Editing a nanobody against a Rubinisphaera STAS domain-containing protein

The target is a STAS domain-containing protein from Rubinisphaera.

Target sequence: MSEYTKNFQPFYFSLEPNGKIAVVRFKHPRLSEEDNIEQLGFELMHIVDQLGYNQIILSMKGVEWVTSSILGKLIHLHRHLQRINGELALCELAPGVVDVMETSRLHTYFCILPGVEESIAQFETEK

Starting nanobody, numbered sequentially along the chain: QVQLVESGGGLVQAGGSLRLSCAASRRSRFIYVMAWFRQAPGKEREFVAKINVVLNETTYGDSVKGRFTISRDNAEYLVYLQMDSLKPEDTAVYYCAASTRLRASDSPEDYDYWGQGTQVTVSS

Modelled complex:
């Protein structure tokens, strides 16, 4: 674990480095309008802007509900990564989150995979 | 543009087994459900089995439960249909199908890509 990773203590998730890949695990079962959405956005962008990762896996395990405002922050992160030729994958989606992704048509926008191992393999096969 | 290619069809005696394969294009990361359908002459396409790669769920048509198994190999982007205890009633052209829906149903309308089909003939 690098010194930068030890000093970064996000509220909304834990960060697990895996080589050049940052694995993000959300801490809360609901990500909604009552959360500090701007803090979540800053925490996610910190991974790229300050820690220098350009390959990010968002593990949604245990997250049962997300709102459109939270999805907006994920879209922002995705667009940012695209600009720097990075990659974003979402995985371990609960059925309720799957429904939201399909209703919002984000399933054709985000890379959605079964789990963290599959997502790592996907990033390693796309050079 | 996803391309699906089936293989493994053929002639088999009742009680026998066959394994069908479907190779899907690696270019589309947005294929979330893969399925097998079959069509006997003069009949409509019948749902056989599907696998949801995001939810890791399999579903089978009533006529094949317990005899057929759908599986996949992520490293090869392959989907298989293992067909055991085959009956003459299983004779049909078998089609591989793929959907960009996260929750595709048993209905052919939910599937965006189709293979050309492979013939399975089960003799009595």
């Amino acid at each position: 674990m690098s010194e930068y990773t030890k000093n970064f203590q996000p509220f909304y998730f834990s960060l697990e480095p895996n080589g050049k890949i940052a694995v993000v695990r959300f801490k809360h079962p609901r990500l909604s309008e009552e959360d500090n959405i701007e803090q979540l956005g800053f925490e996610l962008m910190h991974i790229v802007d300050q820690l220098g990762y350009n390959q990010i896996i968002l593990s949604m395990k245990g997250v049962e509900w997300v709102t459109s405002s939270i999805l907006g922050k994920l879209i922002h992160l995705h667009r940012h990564l695209q600009r720097i030729n990075g990659e974003l994958a979402l995985c371990e989606l609960a059925p309720g989150v799957v429904d939201v992704m399909e209703t919002s048509r984000l399933h054709t926008y985000f890379c959605i995979l079964p789990g963290v191992e599959e997502s790592i393999a996907q990033f390693e096969t796309e050079k | 543009q996803v391309q699906l290619v089936e293989s493994g069809g053929g002639l088999v005696q009742a009680g026998g087994s066959l394994r069908l394969s479907c190779a899907a294009s690696r270019r589309s990361r947005f294929i979330y459900v893969m399925a097998w359908f079959r069509q006997a002459p003069g009949k409509e396409r019948e749902f056989v089995a599907k696998i949801n790669v995001v939810l890791n769920e399999t579903t089978y048509g009533d006529s094949v439960k317990g005899r057929f198994t759908i599986s996949r190999d992520n490293a090869e982007y392959l989907v298989y249909l293992q067909m055991d205890s085959l009956k003459p009633e299983d004779t049909a052209v078998y089609y591989c199908a793929a959907s960009t829906r996260l929750r595709a149903s048993d209905s052919p309308e939910d599937y965006d890509y189709w293979g050309q089909g492979t013939q399975v003939t089960v003799s009595s």

All structures and outcomes described here are computational predictions, judged at the binding interface, and none is measured.

1. Q: What does p.Tyr32Asp do in the nanobody's CDR1 loop? The starting design is the baseline, and it has no reliable placement on the target, so the partners of Tyr32 are unknown. A: Predicted affinity is lower, and the edit is dropped. The variant cannot be placed reliably either. A large aromatic ring has become a short, charged side chain, but there are no contacts to show why that matters.

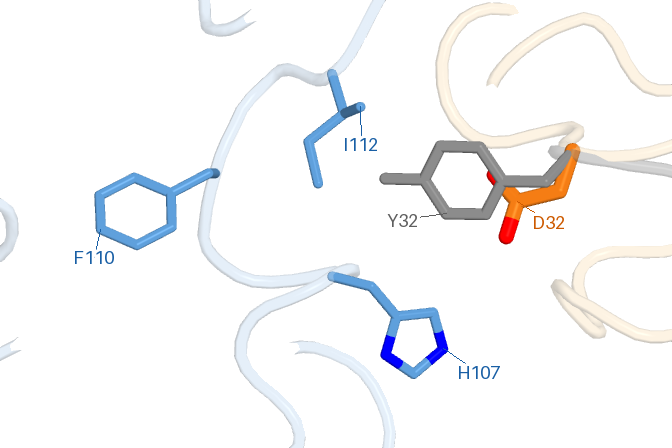
The p.Tyr32Asp edit near target His107, Phe110 and Ile112, with the old side chain in gray, the new one in orange and target residues in blue. Each close-up shows one of several predicted models, with close polar atoms joined by dashes; only those that persist from model to model count as bonds in the text.

2. Q: How does p.Val53Asn fare, exchanging a small hydrophobic CDR2 residue with no known contacts for a polar amide? A: It is predicted to be tolerated, coming out about level with the baseline, and is not carried forward. The binding position stays uncertain, so this says little about what the site prefers.

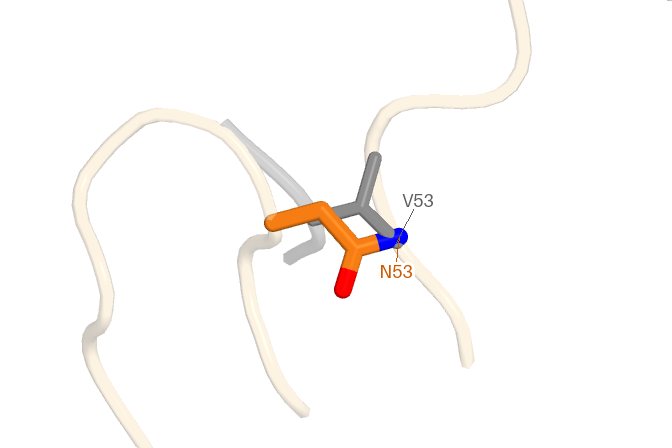
The p.Val53Asn edit, with no target residue near enough to be drawn.

3. Q: In CDR3, p.Arg103Lys keeps the positive charge but replaces a guanidinium group, whose partners are unresolved, with an amine. What follows? A: The variant comes out behind in the prediction and is set aside. It has no dependable placement, though the result suggests that charge alone does not account for what arginine supplies.

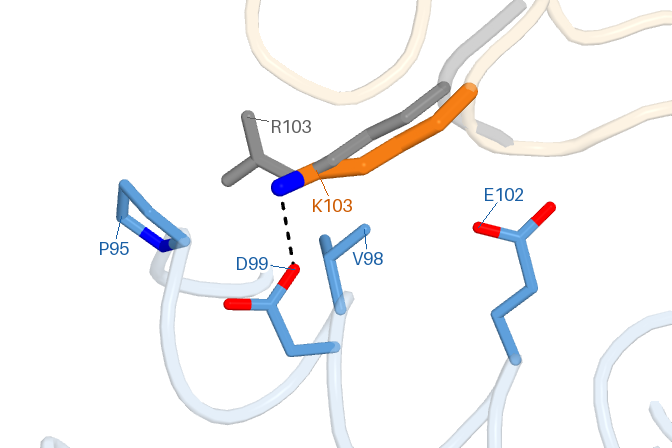
The p.Arg103Lys edit beside target Pro95, Val98, Asp99 and Glu102.

4. Q: What happens with p.Tyr32Ser + p.Leu55Val, which shortens a side chain in each of CDR1 and CDR2, neither with established contacts? A: The pair is predicted to be damaging, and the baseline stays. The complex is again uncertain. Both edits remove surface that could be buried against a target, but their effects cannot be separated.

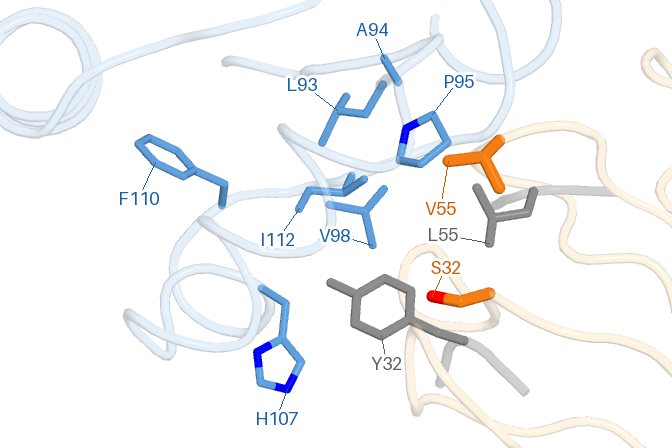
The p.Tyr32Ser + p.Leu55Val edits, with target residues including Pro95, Val98, His107 and Ile112.

5. Q: With p.Leu102Ile + p.Arg103Met, one CDR3 side chain branches closer to the backbone and its neighbour becomes uncharged. Neither old residue has a known partner. How does the prediction respond? A: Predicted affinity is lower, so neither edit is kept. Without a trustworthy model of the complex, the cost could lie in shape, charge or both.

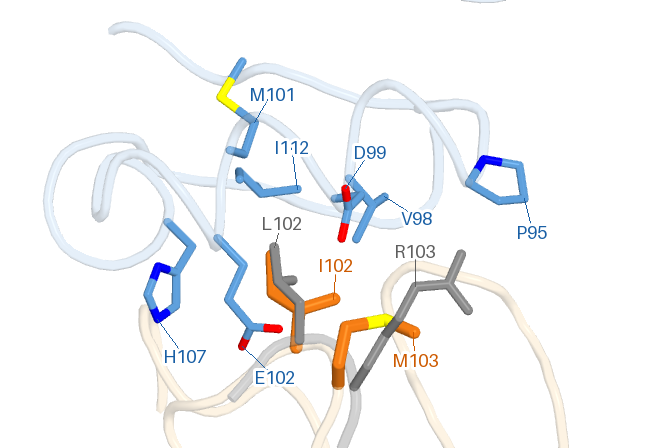
The p.Leu102Ile + p.Arg103Met edits, with target residues including Val98, Asp99, Met101 and Glu102.

6. Q: What is the effect of p.Leu55Ala, which trims a CDR2 leucine of undetermined contacts to a methyl group? A: This design falls behind in the prediction and is discarded. Its placement is unresolved, but because the edit stands alone, it suggests that the bulk of Leu55 contributes something.

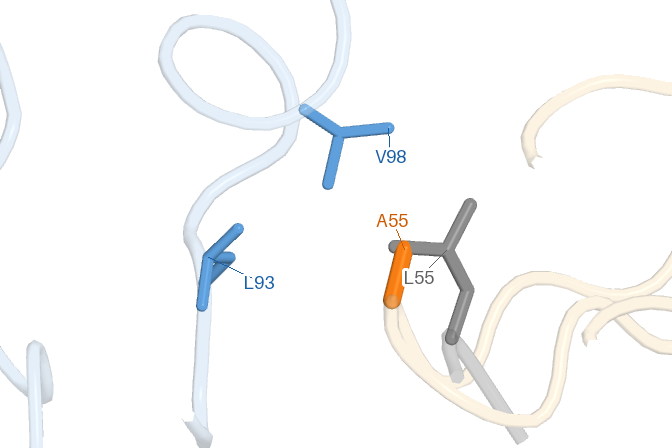
The p.Leu55Ala edit near target Leu93 and Val98.

7. Q: What does p.Arg29Leu do, replacing a long, charged CDR1 residue of undetermined contacts with a hydrophobic one? A: Predicted affinity is higher, and this design becomes the baseline. The nanobody now takes a credible position, with Leu29 resting against target Cys111 and Gln122. Leucine is easier to bury than arginine, which may let the loop settle on this surface, although there is no reliable earlier complex for comparison.

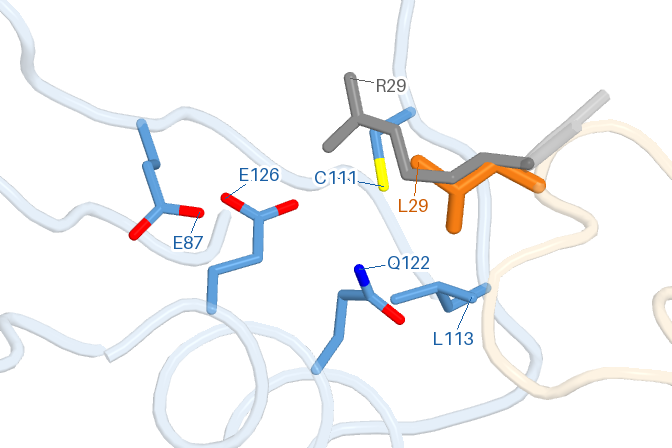
The p.Arg29Leu edit among target Glu87, Cys111, Leu113, Gln122 and Glu126.

8. Q: In this baseline, binder Tyr32 lies against target His107 and Ile112 and forms a hydrogen bond with the His107 backbone. How does p.Tyr32Leu fare? A: It is predicted to be severely damaging, and tyrosine stays. The variant loses its defined position on the target. Leucine is hydrophobic but has neither a flat ring nor a hydroxyl, so it probably cannot reproduce tyrosine's combination of packing and hydrogen bonding.

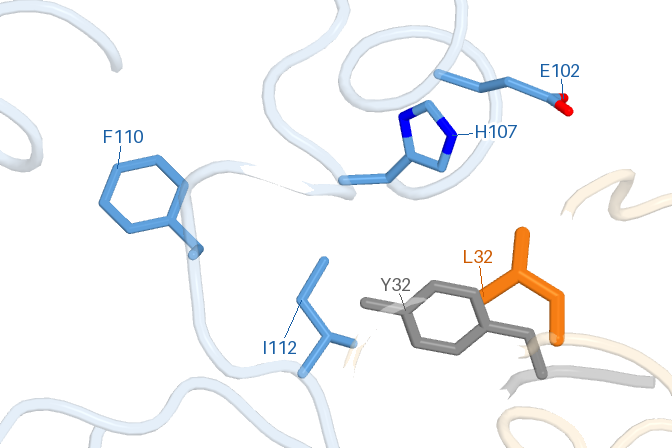
The p.Tyr32Leu edit with target Glu102, His107, Phe110 and Ile112.

9. Q: Ser28 in CDR1 makes no consistent contact with the target. What happens when p.Ser28Lys puts a long, positive side chain there? A: Predicted affinity is lower, and the baseline is unchanged. The nanobody can no longer be placed with confidence. The contacts do not explain this, but it shows that a residue need not touch the target to affect the prediction.

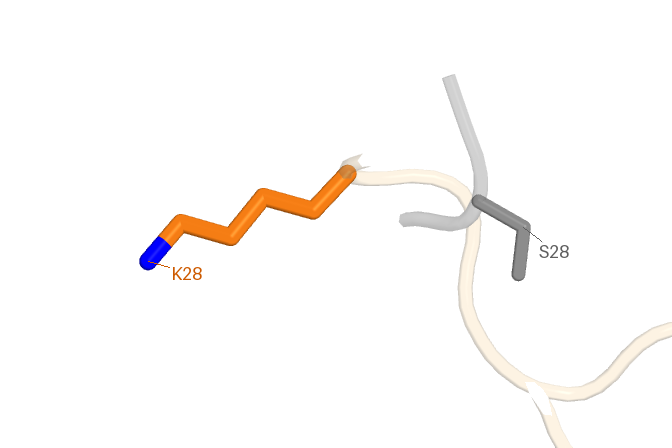
The p.Ser28Lys variant laid onto the earlier design's pose, with no target residue close enough to be drawn.

10. Q: Val54 in CDR2 touches target Ile112. What comes of adding a single carbon with p.Val54Ile? A: The variant comes out far ahead in the prediction, and the edit joins p.Arg29Leu in the baseline. Ile54 keeps the contact with target Ile112 and also reaches Leu113 and Pro114. Isoleucine branches next to the backbone just as valine does, so it likely preserves the local shape while covering more of this hydrophobic target loop.

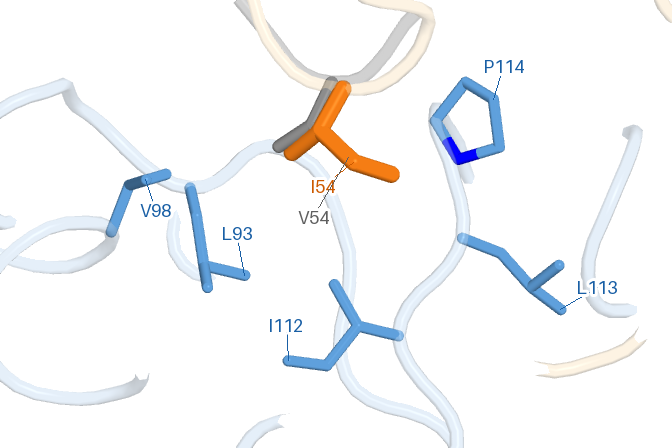
The p.Val54Ile edit among target Leu93, Val98, Ile112, Leu113 and Pro114.

11. Q: In CDR3, Arg101 only grazes target Glu102, while Arg103 forms a salt bridge with target Asp99 and a backbone hydrogen bond to Glu102. What does p.Arg101Asn + p.Arg103Gly do? A: Predicted affinity is much lower, and both edits are dropped. No reliable placement remains. Glycine cannot form the salt bridge and may loosen the loop, which is a plausible cause, but this step does not separate it from the asparagine.

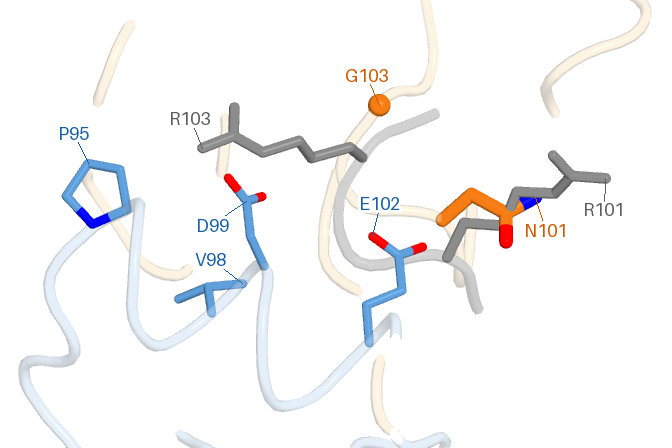
The p.Arg101Asn + p.Arg103Gly edits beside target Pro95, Val98, Asp99 and Glu102.

12. Q: Binder Leu55 sits against target Pro95 and Val98. Binder Leu102 contacts target Val98, Met101, Glu102 and His107, with a backbone hydrogen bond to Glu102. How does p.Leu55Ile + p.Leu102Phe compare? A: It lands far behind in the prediction and is not kept. The binding position becomes uncertain. Since both new residues are still hydrophobic, shape is the likely problem: the ring may be too bulky, or isoleucine may branch in an unsuitable place.

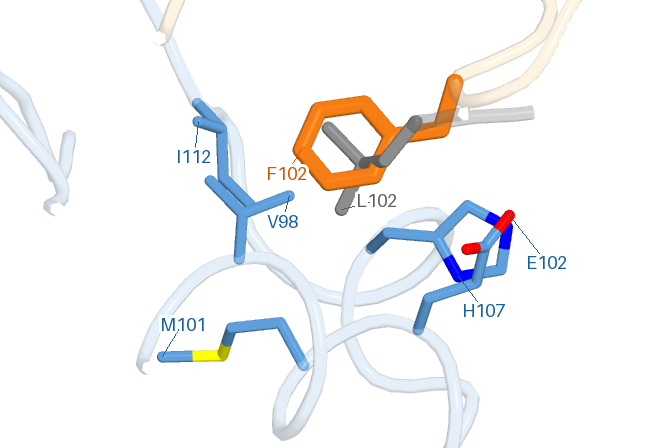
The p.Leu102Phe edit from this pair, with target Val98, Met101, Glu102, His107 and Ile112.

13. Q: Phe30 in CDR1 leans on target Thr108. What happens when p.Phe30Leu exchanges its ring for a branched chain? A: The edit is predicted to be damaging, so the baseline holds. Leu30 loses target Thr108 and only brushes His107. Binder Leu29 picks up a contact with target Cys111, which evidently does not compensate. A flat ring may reach the threonine more readily than leucine can.

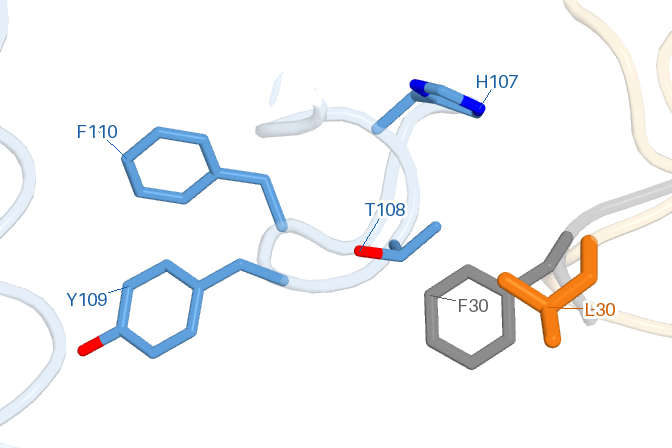
The p.Phe30Leu edit near target His107, Thr108, Tyr109 and Phe110.

14. Q: What about p.Phe30Tyr + p.Arg103Tyr, which changes both the binder ring touching target Thr108 and the arginine paired with target Asp99? A: Predicted affinity is far lower, and the pair is discarded. Tyr30 still touches Thr108. Tyr103 lies against target Val98, Asp99 and Glu102, forms a hydrogen bond to Asp99 and keeps the backbone hydrogen bond to Glu102. These neutral contacts may be a poor substitute for a salt bridge on an acidic helix, although a cost from Tyr30 cannot be excluded.

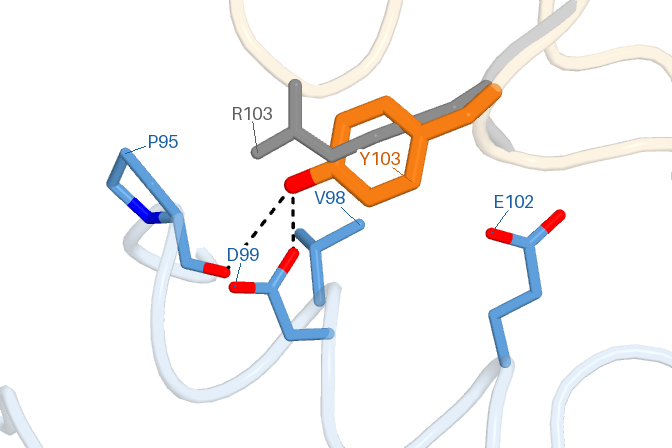
The p.Arg103Tyr edit from this pair, with target Pro95, Val98, Asp99 and Glu102.

15. Q: In the baseline, binder Leu29 touches target Gln122, and binder Tyr32 meets target His107 and Ile112 while bonding to the His107 backbone. What results from p.Leu29Ile + p.Tyr32Trp? A: The combination is predicted to be strongly damaging and is left out. The model no longer settles on a binding position. Tryptophan is aromatic but larger than tyrosine and lacks its hydroxyl, so it may not fit the same site. The altered branching at binder position 29 could also contribute.

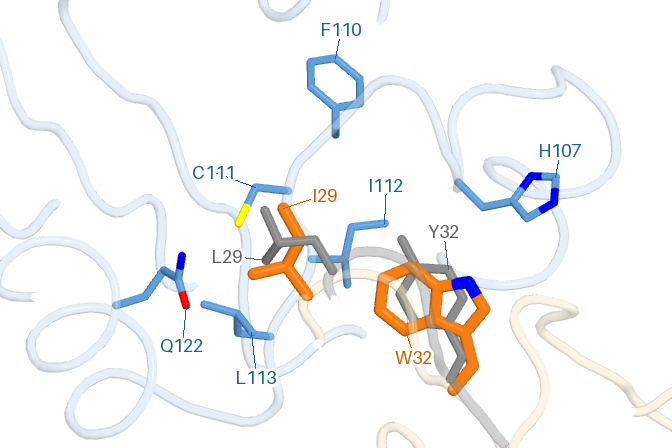
The p.Leu29Ile + p.Tyr32Trp edits, with target residues including His107, Cys111, Ile112 and Gln122.

16. Q: How does p.Tyr32Met fare, placing a flexible side chain where the binder's tyrosine meets target His107 and Ile112? A: It comes out far behind in the prediction, leaving the baseline as it is. The variant has no dependable placement. Methionine can adapt to many hydrophobic surfaces, but that flexibility probably cannot replace a rigid ring holding a hydroxyl against the target backbone.

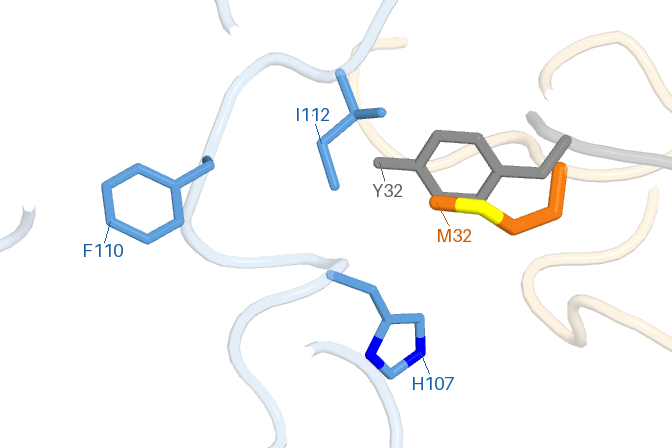
The p.Tyr32Met edit beside target His107, Phe110 and Ile112.

17. Q: Binder Phe30 rests on target Thr108, and binder Arg101 makes only glancing contact with target Glu102. What does p.Phe30His + p.Arg101Ser do? A: The pair is predicted to be advantageous, and both edits enter the baseline. His30 maintains the Thr108 contact, and Ser101 forms a hydrogen bond to Glu102. The short serine may place its hydroxyl more precisely than arginine places its charge, while histidine offers a more polar ring beside the threonine. Neither edit is tested alone, so the gain belongs to the pair.

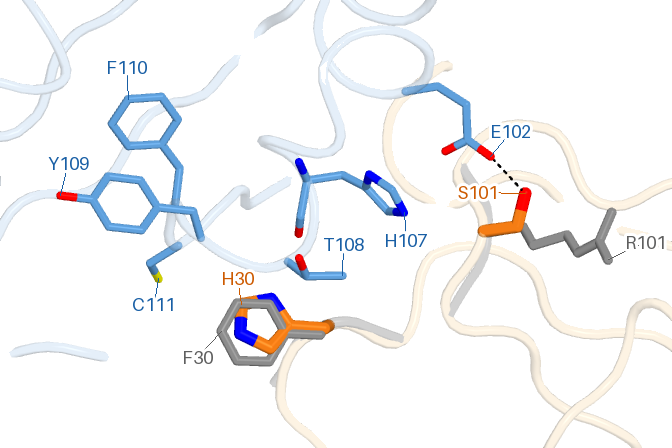
The p.Phe30His + p.Arg101Ser edits, with target residues including Glu102, His107 and Thr108.

18. Q: With His30 and Ser101 in the binder, Tyr32 still lies against target His107 and Ile112 and bonds to the His107 backbone. What does p.Tyr32Leu do in this setting? A: Predicted affinity is much lower, and the edit is dropped. As in step 8, the nanobody loses its defined position, which suggests that the changes elsewhere have not relieved its dependence on this tyrosine.

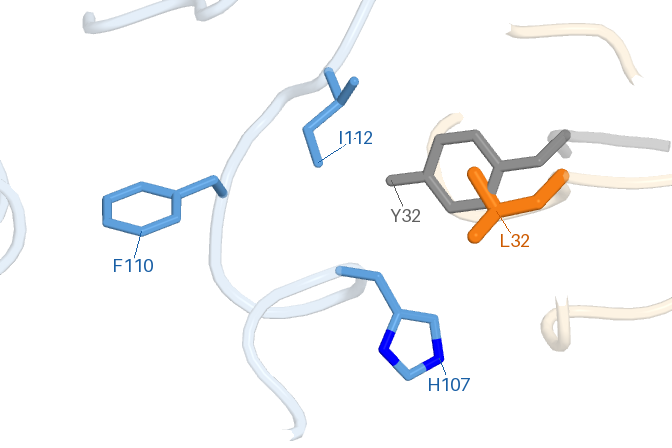
The p.Tyr32Leu edit near target His107, Phe110 and Ile112.

The best design overall is the baseline from step 17, carrying p.Arg29Leu + p.Phe30His + p.Val54Ile + p.Arg101Ser. It comes out far ahead of the starting nanobody in the prediction, and its interface is modelled with moderate confidence.

Final nanobody: QVQLVESGGGLVQAGGSLRLSCAASRRSLHIYVMAWFRQAPGKEREFVAKINVILNETTYGDSVKGRFTISRDNAEYLVYLQMDSLKPEDTAVYYCAASTSLRASDSPEDYDYWGQGTQVTVSS

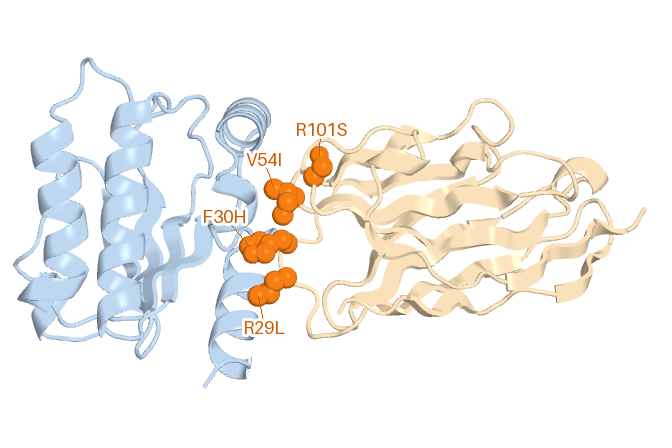
The whole final complex, with the target in pale blue, the binder in pale orange and the side chains that differ from the start as orange spheres.

The predictions favor a binder that covers this target's hydrophobic patches with closely fitting side chains and meets its acidic helix with polar ones. In CDR1, they favor tyrosine at position 32, lying against target His107 and Ile112 and bonding to the His107 backbone. A ring at binder position 30 appears suited to target Thr108, with histidine in the best design. Leucine is preferred to arginine at binder position 29, although it is not among the final interface contacts.

In CDR2, the predictions favor isoleucine at position 54, spanning target Ile112, Leu113 and Pro114, and leucine at position 55, against target Pro95 and Val98. In CDR3, the favored arrangement has Ser101 hydrogen bonding to target Glu102 and Arg103 forming a salt bridge with target Asp99. Between them, binder Leu102 nestles against target Val98, Glu102 and His107 and adds a backbone hydrogen bond to Glu102.

The clearest thing to avoid is replacing binder Tyr32, since every design that does so has lower predicted affinity. Single edits also argue against lysine at binder position 28 or 103, leucine at 30 and alanine at 55. Replacements of binder Leu102, and the other replacements of Leu55 and Arg103, come out behind too, but they appear only in pairs, so their individual costs are less certain.